Shaping a Helical Minibinder Against a Sponge Death Domain

A helical tyrosine, followed by a lysine and lying a turn from a leucine, marks the site considered here. The target is a death domain-containing protein from the sponge Amphimedon queenslandica, and the binder has 67 residues. All structures and binding effects described below come from computational prediction rather than measurement.

Target sequence: AETSESPPSKRSRTVQPTGLLDTSNLIDVLDVLGKHGYSGVSYYKLGLRLGLHSGTLDVIEKDNKGDTNSCLRKCLTAWLEQRDSVMRRGRPTYDTLIQALRDEGENAVADGIERDINSKE

Starting binder: NKEKELENKLFIKYHKKFEKKNYKKVFKELKKEYGASDEEIDDMAEEYLADAALEAWPKILKKVKAQ

Predicted structure:
């Protein structure tokens, strides 16, 4: 079915038609997580659900020694780089992130992100 | 918050221990069942162990908090 898309003059949102995210989206992903109250404390479990392997997450944890913001940033970077089993679990998209957050019980965060993504601001 | 930070640190410790104890066995069982490359079996083992740890964690945490 063909839809009439008005291409917005600002295609600065880098979410492609497939919804695939990459490292150019890192700041936007961090911003939307922070906007909706995601603390990042549980980044390790989030990383596991997104498809990152224990070895990747253990290095992140050791290198950043409990600096939660750095750990979250590096975890999301590895996800957006499609490391480990990310492509087997689900492509890096907001839908994948939202589902992983719900699986972790972060339903309020997931709801907020879903509203933002579905809104055409 | 401090409680959530402690719970996360406990999970990481638990997961590292769980992986160390179980990885070789899981890898061997998967390799026996599937005729896949070692790289594919590693991916499968990591996914299996992650899912198992995540599924078990709420019960483990409940026990820890009951101390």

Binder helix 1 runs past target V41, Y44 and D58, while helix 2 meets target H53, R88 and R89. Both reach target L48. Target residues are always labelled as such; all others are the binder's. Each mutant is compared with the parent sequence, the best design up to that point.

1. N8V/E46Y replaces two hydrogen bonders: N8 bonds to the backbone of target V41, and E46 bonds to target S54 while resting on target H53. Predicted binding is essentially unchanged, and the parent stays. V8 lies against target V41 and S42, and Y46 keeps only the histidine contact. Added packing and a new salt bridge from K16 to target D58 may offset the lost bonds.

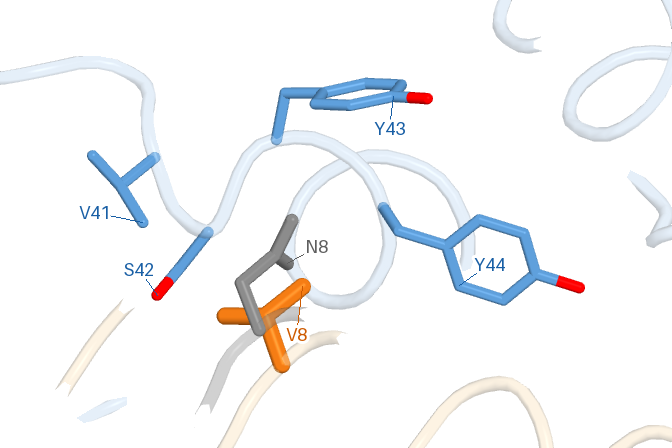
N8V beside target V41, S42, Y43 and Y44, with the old side chain gray, the new one orange and target residues blue. These views use one predicted model apiece and draw its polar contacts as dashes; the description keeps to bonds found in a majority of the models.

2. In K4Q/F11Y/E46I/A50M, K4 starts out paired with target E106, F11 lies on target Y44, K45 and L48, E46 bonds to target S54, and A50 touches target L48. The mutant is predicted to bind far more weakly. Y11 keeps the same neighbors and M50 reaches further, to target G51 and H53, but the K4 salt bridge and E46 hydrogen bonds vanish. Those losses, or crowding at position 50, could be responsible.

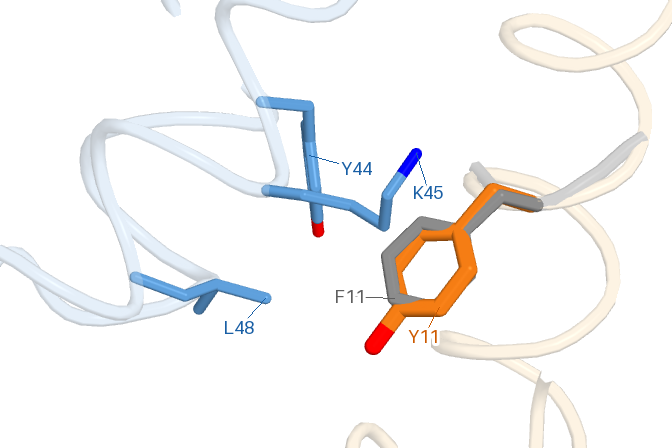
F11Y with target Y44, K45 and L48.

3. H15M/E19L/E46Q/A50L alters the residues around target L48 and S54. H15 touches both and hydrogen bonds to target Y44, E19 and E46 contact the serine, and A50 meets the leucine. Predicted binding is greatly reduced. M15 loses the hydrogen bond, L50 gains no partner, and target S54 is left almost unattended. Stripping several polar contacts from one patch is a plausible cause.

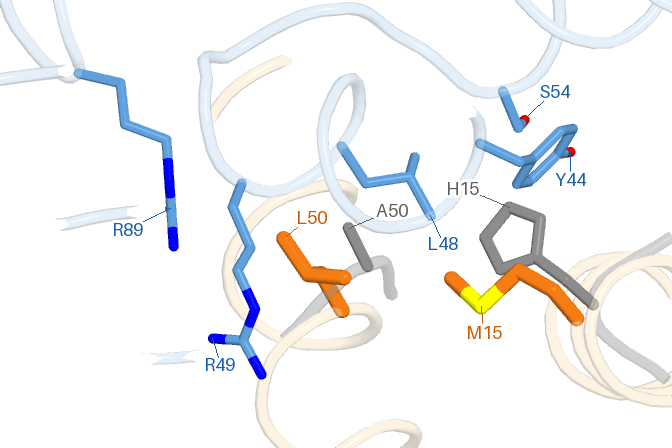
H15M and A50L among target Y44, L48, R49, S54 and R89.

4. I12F/E19K changes I12, which rests on target Y44, and E19, next to target S54. The pair is expected to reduce affinity sharply. F12 still meets the tyrosine and K19 bonds to the serine, but N8, F11 and K16 each lose a packing contact. The larger ring may be pushing helix 1 out of place, though the charge reversal could also contribute.

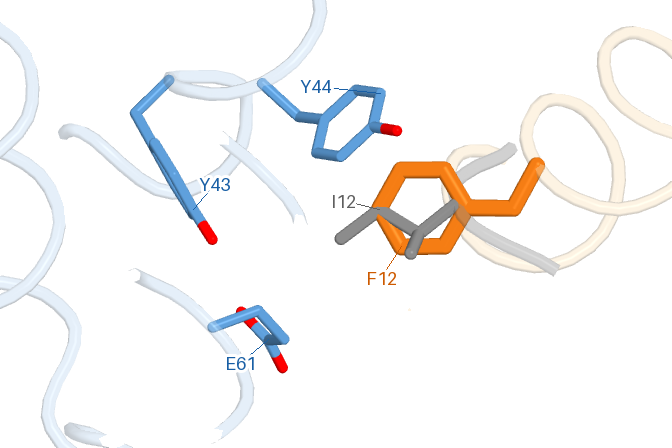
I12F near target Y43, Y44 and E61.

5. K4L/N8F/D43S/E47Q involves both helices. K4 pairs with target E106, N8 bonds to target V41, D43 bonds to target H53, and E47 pairs with target R88. This mutant is far inferior by the computed score. F8 shifts to target Y43, Y44 and E61, while S43 and Q47 bond to target S85. These gains apparently fail to repay two lost salt bridges and a loosened hold on target V41.

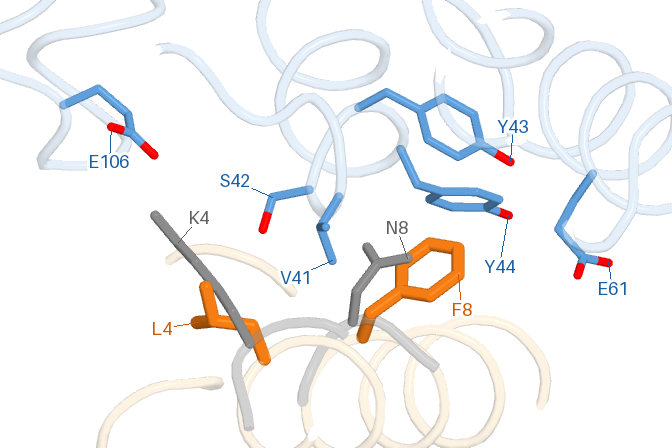
N8F and K4L with target V41, S42, Y43, Y44, E61 and E106.

6. K16R/E46Q/A50L/L54E acts on K16, beside target D58 and K62; E46, bonded to target S54; A50, on target L48; and L54, against target K45 and R49. Predicted binding falls steeply. No reliable complex emerges, so new contacts cannot be read. E46Q and A50L also appear in mutant 3, which casts suspicion on them without isolating either.

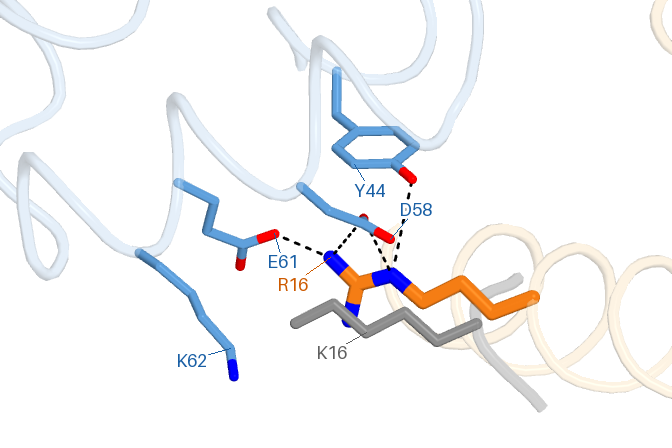
K16R near target Y44, D58, E61 and K62.

7. K16Q/K28E replaces two lysines. K16 lies against target D58 but close to the like charge of target K62, and K28 has no lasting contact. The mutant is predicted to bind more tightly and becomes the parent sequence. Q16 hydrogen bonds to target D58, while E28 stays off the interface. A neutral amide probably suits this mixed-charge patch by engaging the acid without repelling the lysine, although E28 may help indirectly.

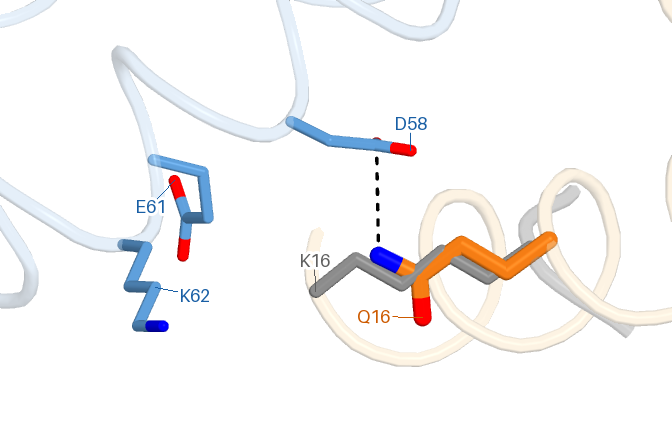
K16Q with target D58, E61 and K62.

8. H15A/D42E shortens the histidine that bonds to target Y44 and touches target L48 and S54, and lengthens D42, which only grazes target H53. Predicted binding is reduced. A15 scarcely reaches the tyrosine, and E42 makes no stable contact. The missing histidine is the likelier cause, since its ring supplies both packing and a polar partner.

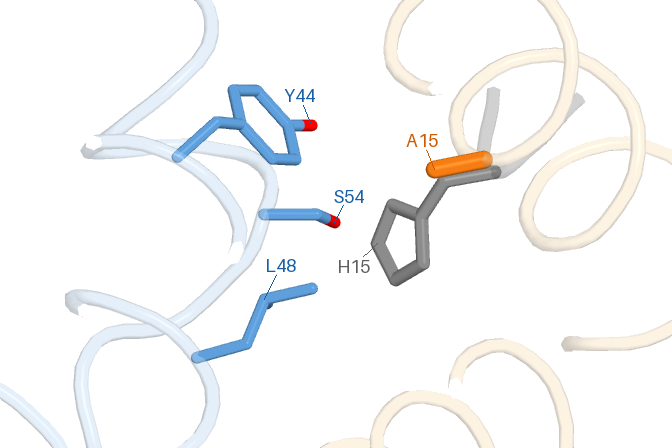
H15A with target Y44, L48 and S54.

9. F11D/M44W/D51Q/L54Q changes F11, on target Y44, K45 and L48; M44, brushing target R88; D51, paired with target R89; and L54, on target K45 and R49. A large drop in affinity is expected. The model finds no dependable binding geometry. Making two hydrophobic contacts polar while removing a salt bridge probably takes away too much of the interface.

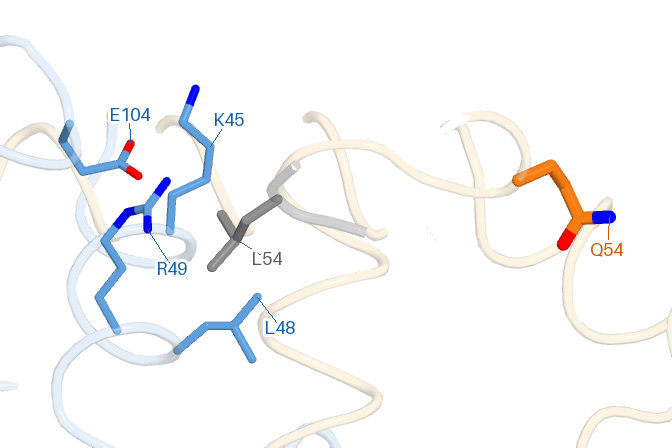
L54Q, with the mutant laid onto the earlier design's pose, near target K45, L48, R49 and E104.

10. E5P/E19D concerns two helix 1 glutamates, which touch target V41 and S54 respectively. The result is predicted to bind much more weakly. P5 still meets the valine, but the shorter D19 no longer holds the serine, and D43 slips from target R88. Lost reach may matter, as may proline's tendency to distort a helix.

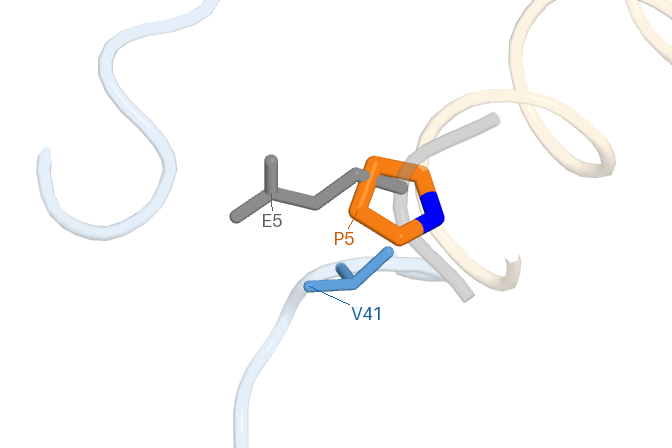
E5P beside target V41.

11. I12T/E46I swaps I12, now resting on target Y44 and E61, and E46, which touches target H53 and bonds to target S54. Predicted binding is severely reduced, with no trustworthy pose to inspect. Threonine offers less hydrophobic surface, and isoleucine has no side-chain hydrogen bonds. Both branch near the backbone, so weakening the two helices' contacts at once, with little to compensate, is a possible explanation.

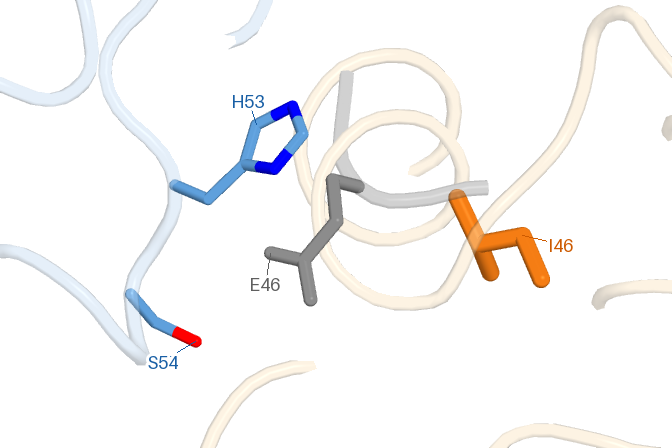
E46I with target H53 and S54.

12. N8Y/Q16N/D43T/A50Q replaces the hydrogen-bond partners of target V41, D58 and H53, in that order, plus the alanine on target L48. It is much inferior by the computed score. The binder cannot be placed with confidence, so contacts offer no explanation. Extra bulk at positions 8 and 50 is one candidate, and the shorter amide at 16 another.

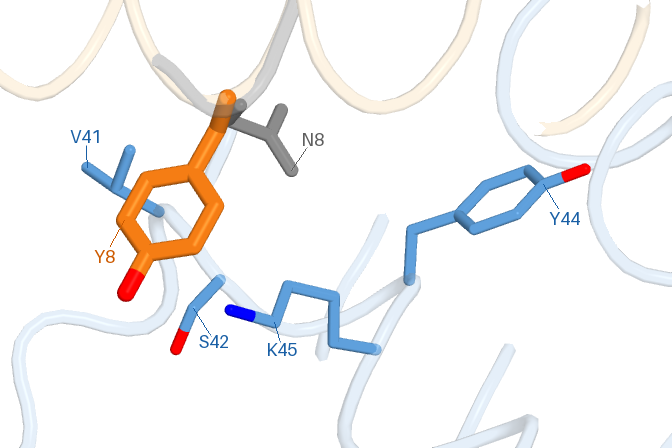
N8Y near target V41, S42, Y44 and K45.

13. In N8S/E19L/E47A/L54E, the outgoing residues are N8, bonded to target V41; E19, on target S54; E47, against target S85 and R88; and L54, on target K45 and R49. These mutations are expected to reduce affinity. S8 preserves the backbone bond, and salt bridges form from E54 to target R49 and from D43 to target R88. However, L19 and A47 hardly touch the target, suggesting that the new charge pairs do not make up for lost packing.

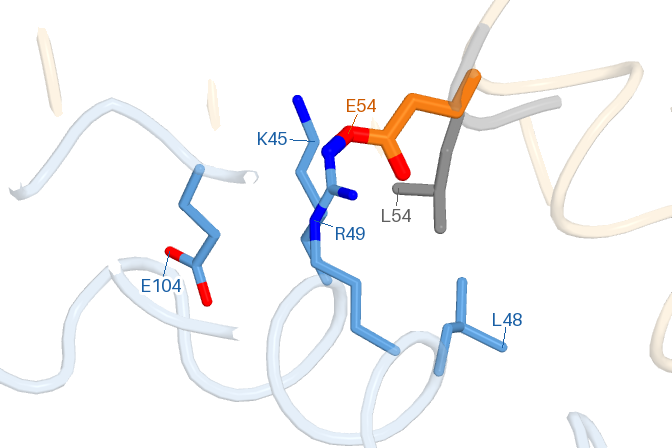
L54E with target K45, L48, R49 and E104.

14. E47Q/A53F neutralizes the glutamate paired with target R88 and enlarges A53, which has no regular target contact. Predicted binding is improved, and both mutations pass into the parent sequence. Q47 retains the packing on target S85 and R88, while D43 takes over the salt bridge, a handover unavailable in mutant 5, which lacked that aspartate. F53 stays clear of the target, so contacts do not explain any part it plays.

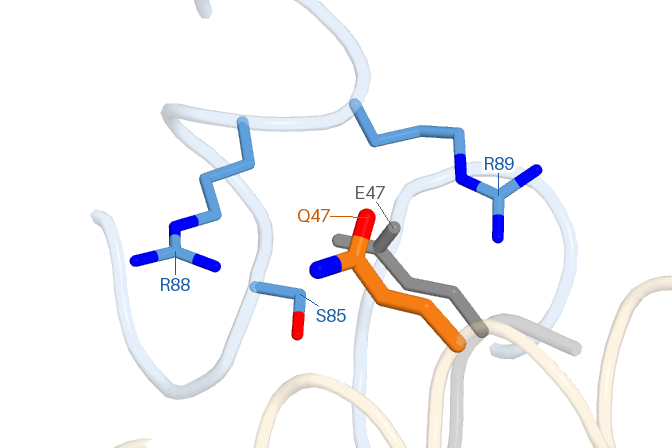
E47Q with target S85, R88 and R89.

15. E19Y/S37D changes E19, now hydrogen bonded to target S54, and S37, a loop residue without a steady partner. Predicted binding stays about level, so the parent is retained. Y19 lies on the serine without bonding to it, and D37 remains uninvolved. Continued packing may be enough at position 19.

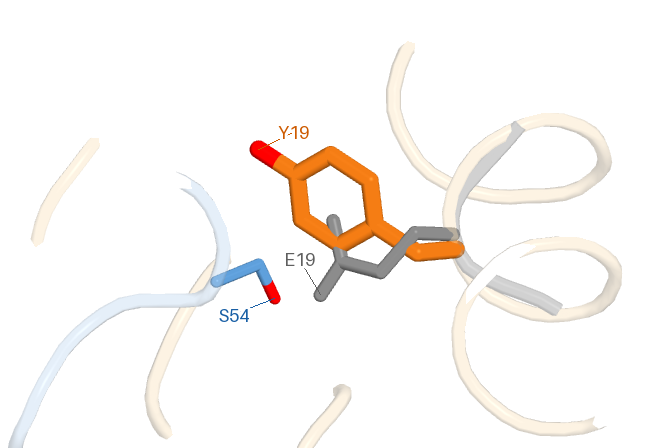
E19Y beside target S54.

16. N8S/E19Q/D42N/Q47M modifies N8 and E19, bonded to target V41 and S54; D42, at the fringe of target H53; and Q47, on target S85 and R88. The mutant is predicted to bind more tightly and is the new parent sequence. S8 and Q19 preserve their bonds, and N42 stays peripheral. M47 adds packing on target R89 and a hydrogen bond to it from its backbone. Methionine plausibly suits the arginines' hydrocarbon stems, but the credit is shared among four mutations.

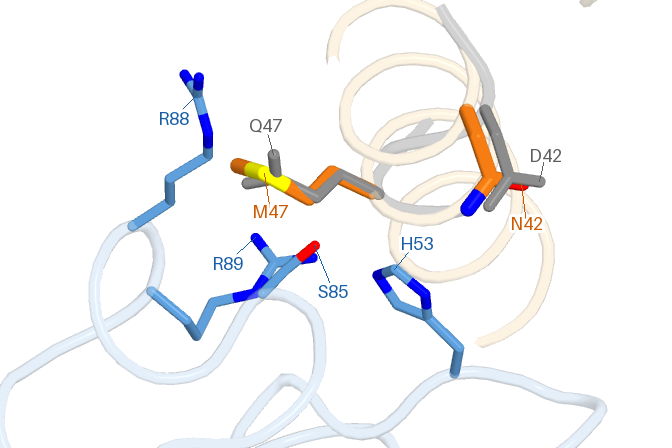
Q47M and D42N with target H53, S85, R88 and R89.

17. F11M/E46P replaces the ring on target Y44, K45 and L48 and the glutamate bonded to target S54. Affinity is expected to fall greatly. M11 reaches only target K45, P46 touches only target H53, and Q19 and M47 each lose a contact. Reduced hydrophobic coverage and a proline within helix 2 may both be at fault.

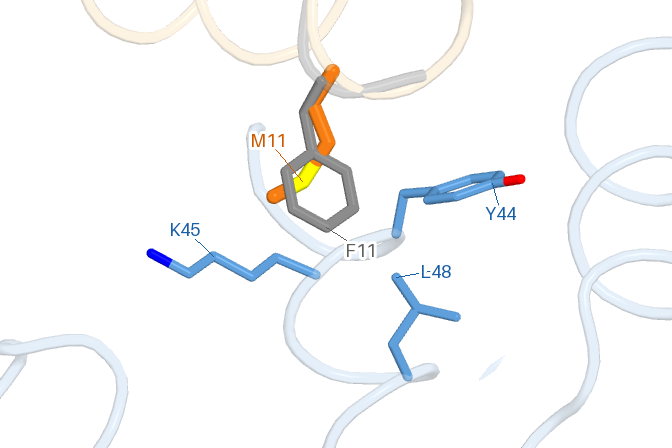
F11M with target Y44, K45 and L48.

The best design overall is mutant 16, which carries N8S/K16Q/E19Q/K28E/D42N/E47M/A53F relative to the start. It has a confidently modelled interface and is predicted to bind far more tightly than the starting binder.

Final binder: NKEKELESKLFIKYHQKFQKKNYKKVFEELKKEYGASDEEINDMAEMYLADAFLEAWPKILKKVKAQ

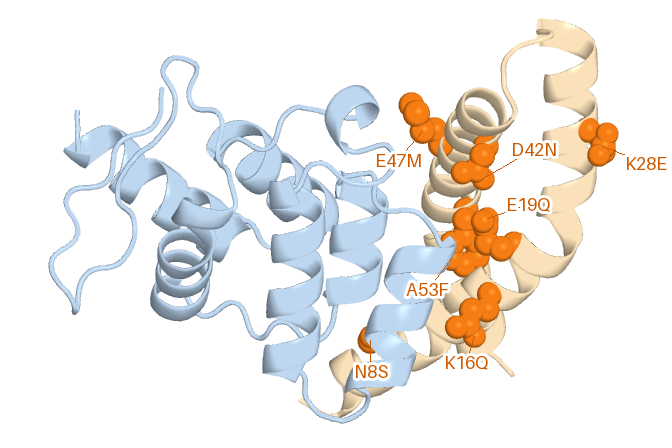
The final complex, with the target pale blue, the binder pale orange and side chains that differ from the start as orange spheres.

For this target, the predictions favor a closely fitted hydrophobic center. F11, I12, A50 and L54 cover target Y44, K45, L48 and R49, with H15 adding both packing and a hydrogen bond. Around it, they favor a small polar residue at 8 for the backbone of target V41, glutamine at 16 for target D58, and Q19 and E46 for target S54, although tyrosine appears tolerable at 19 or 46. Target R88 and R89 are best served by acids at 43 and 51 with a long, uncharged side chain at 47, while K4 pairs with target E106.

The predictions disfavor prolines in the helices, aromatic bulk at 8 or 12, enlargement at 50, replacement of F11 or H15, and side chains that lose touch with the target at 19 or 47. Since every mutant combines mutations, these preferences remain inferences about individual positions.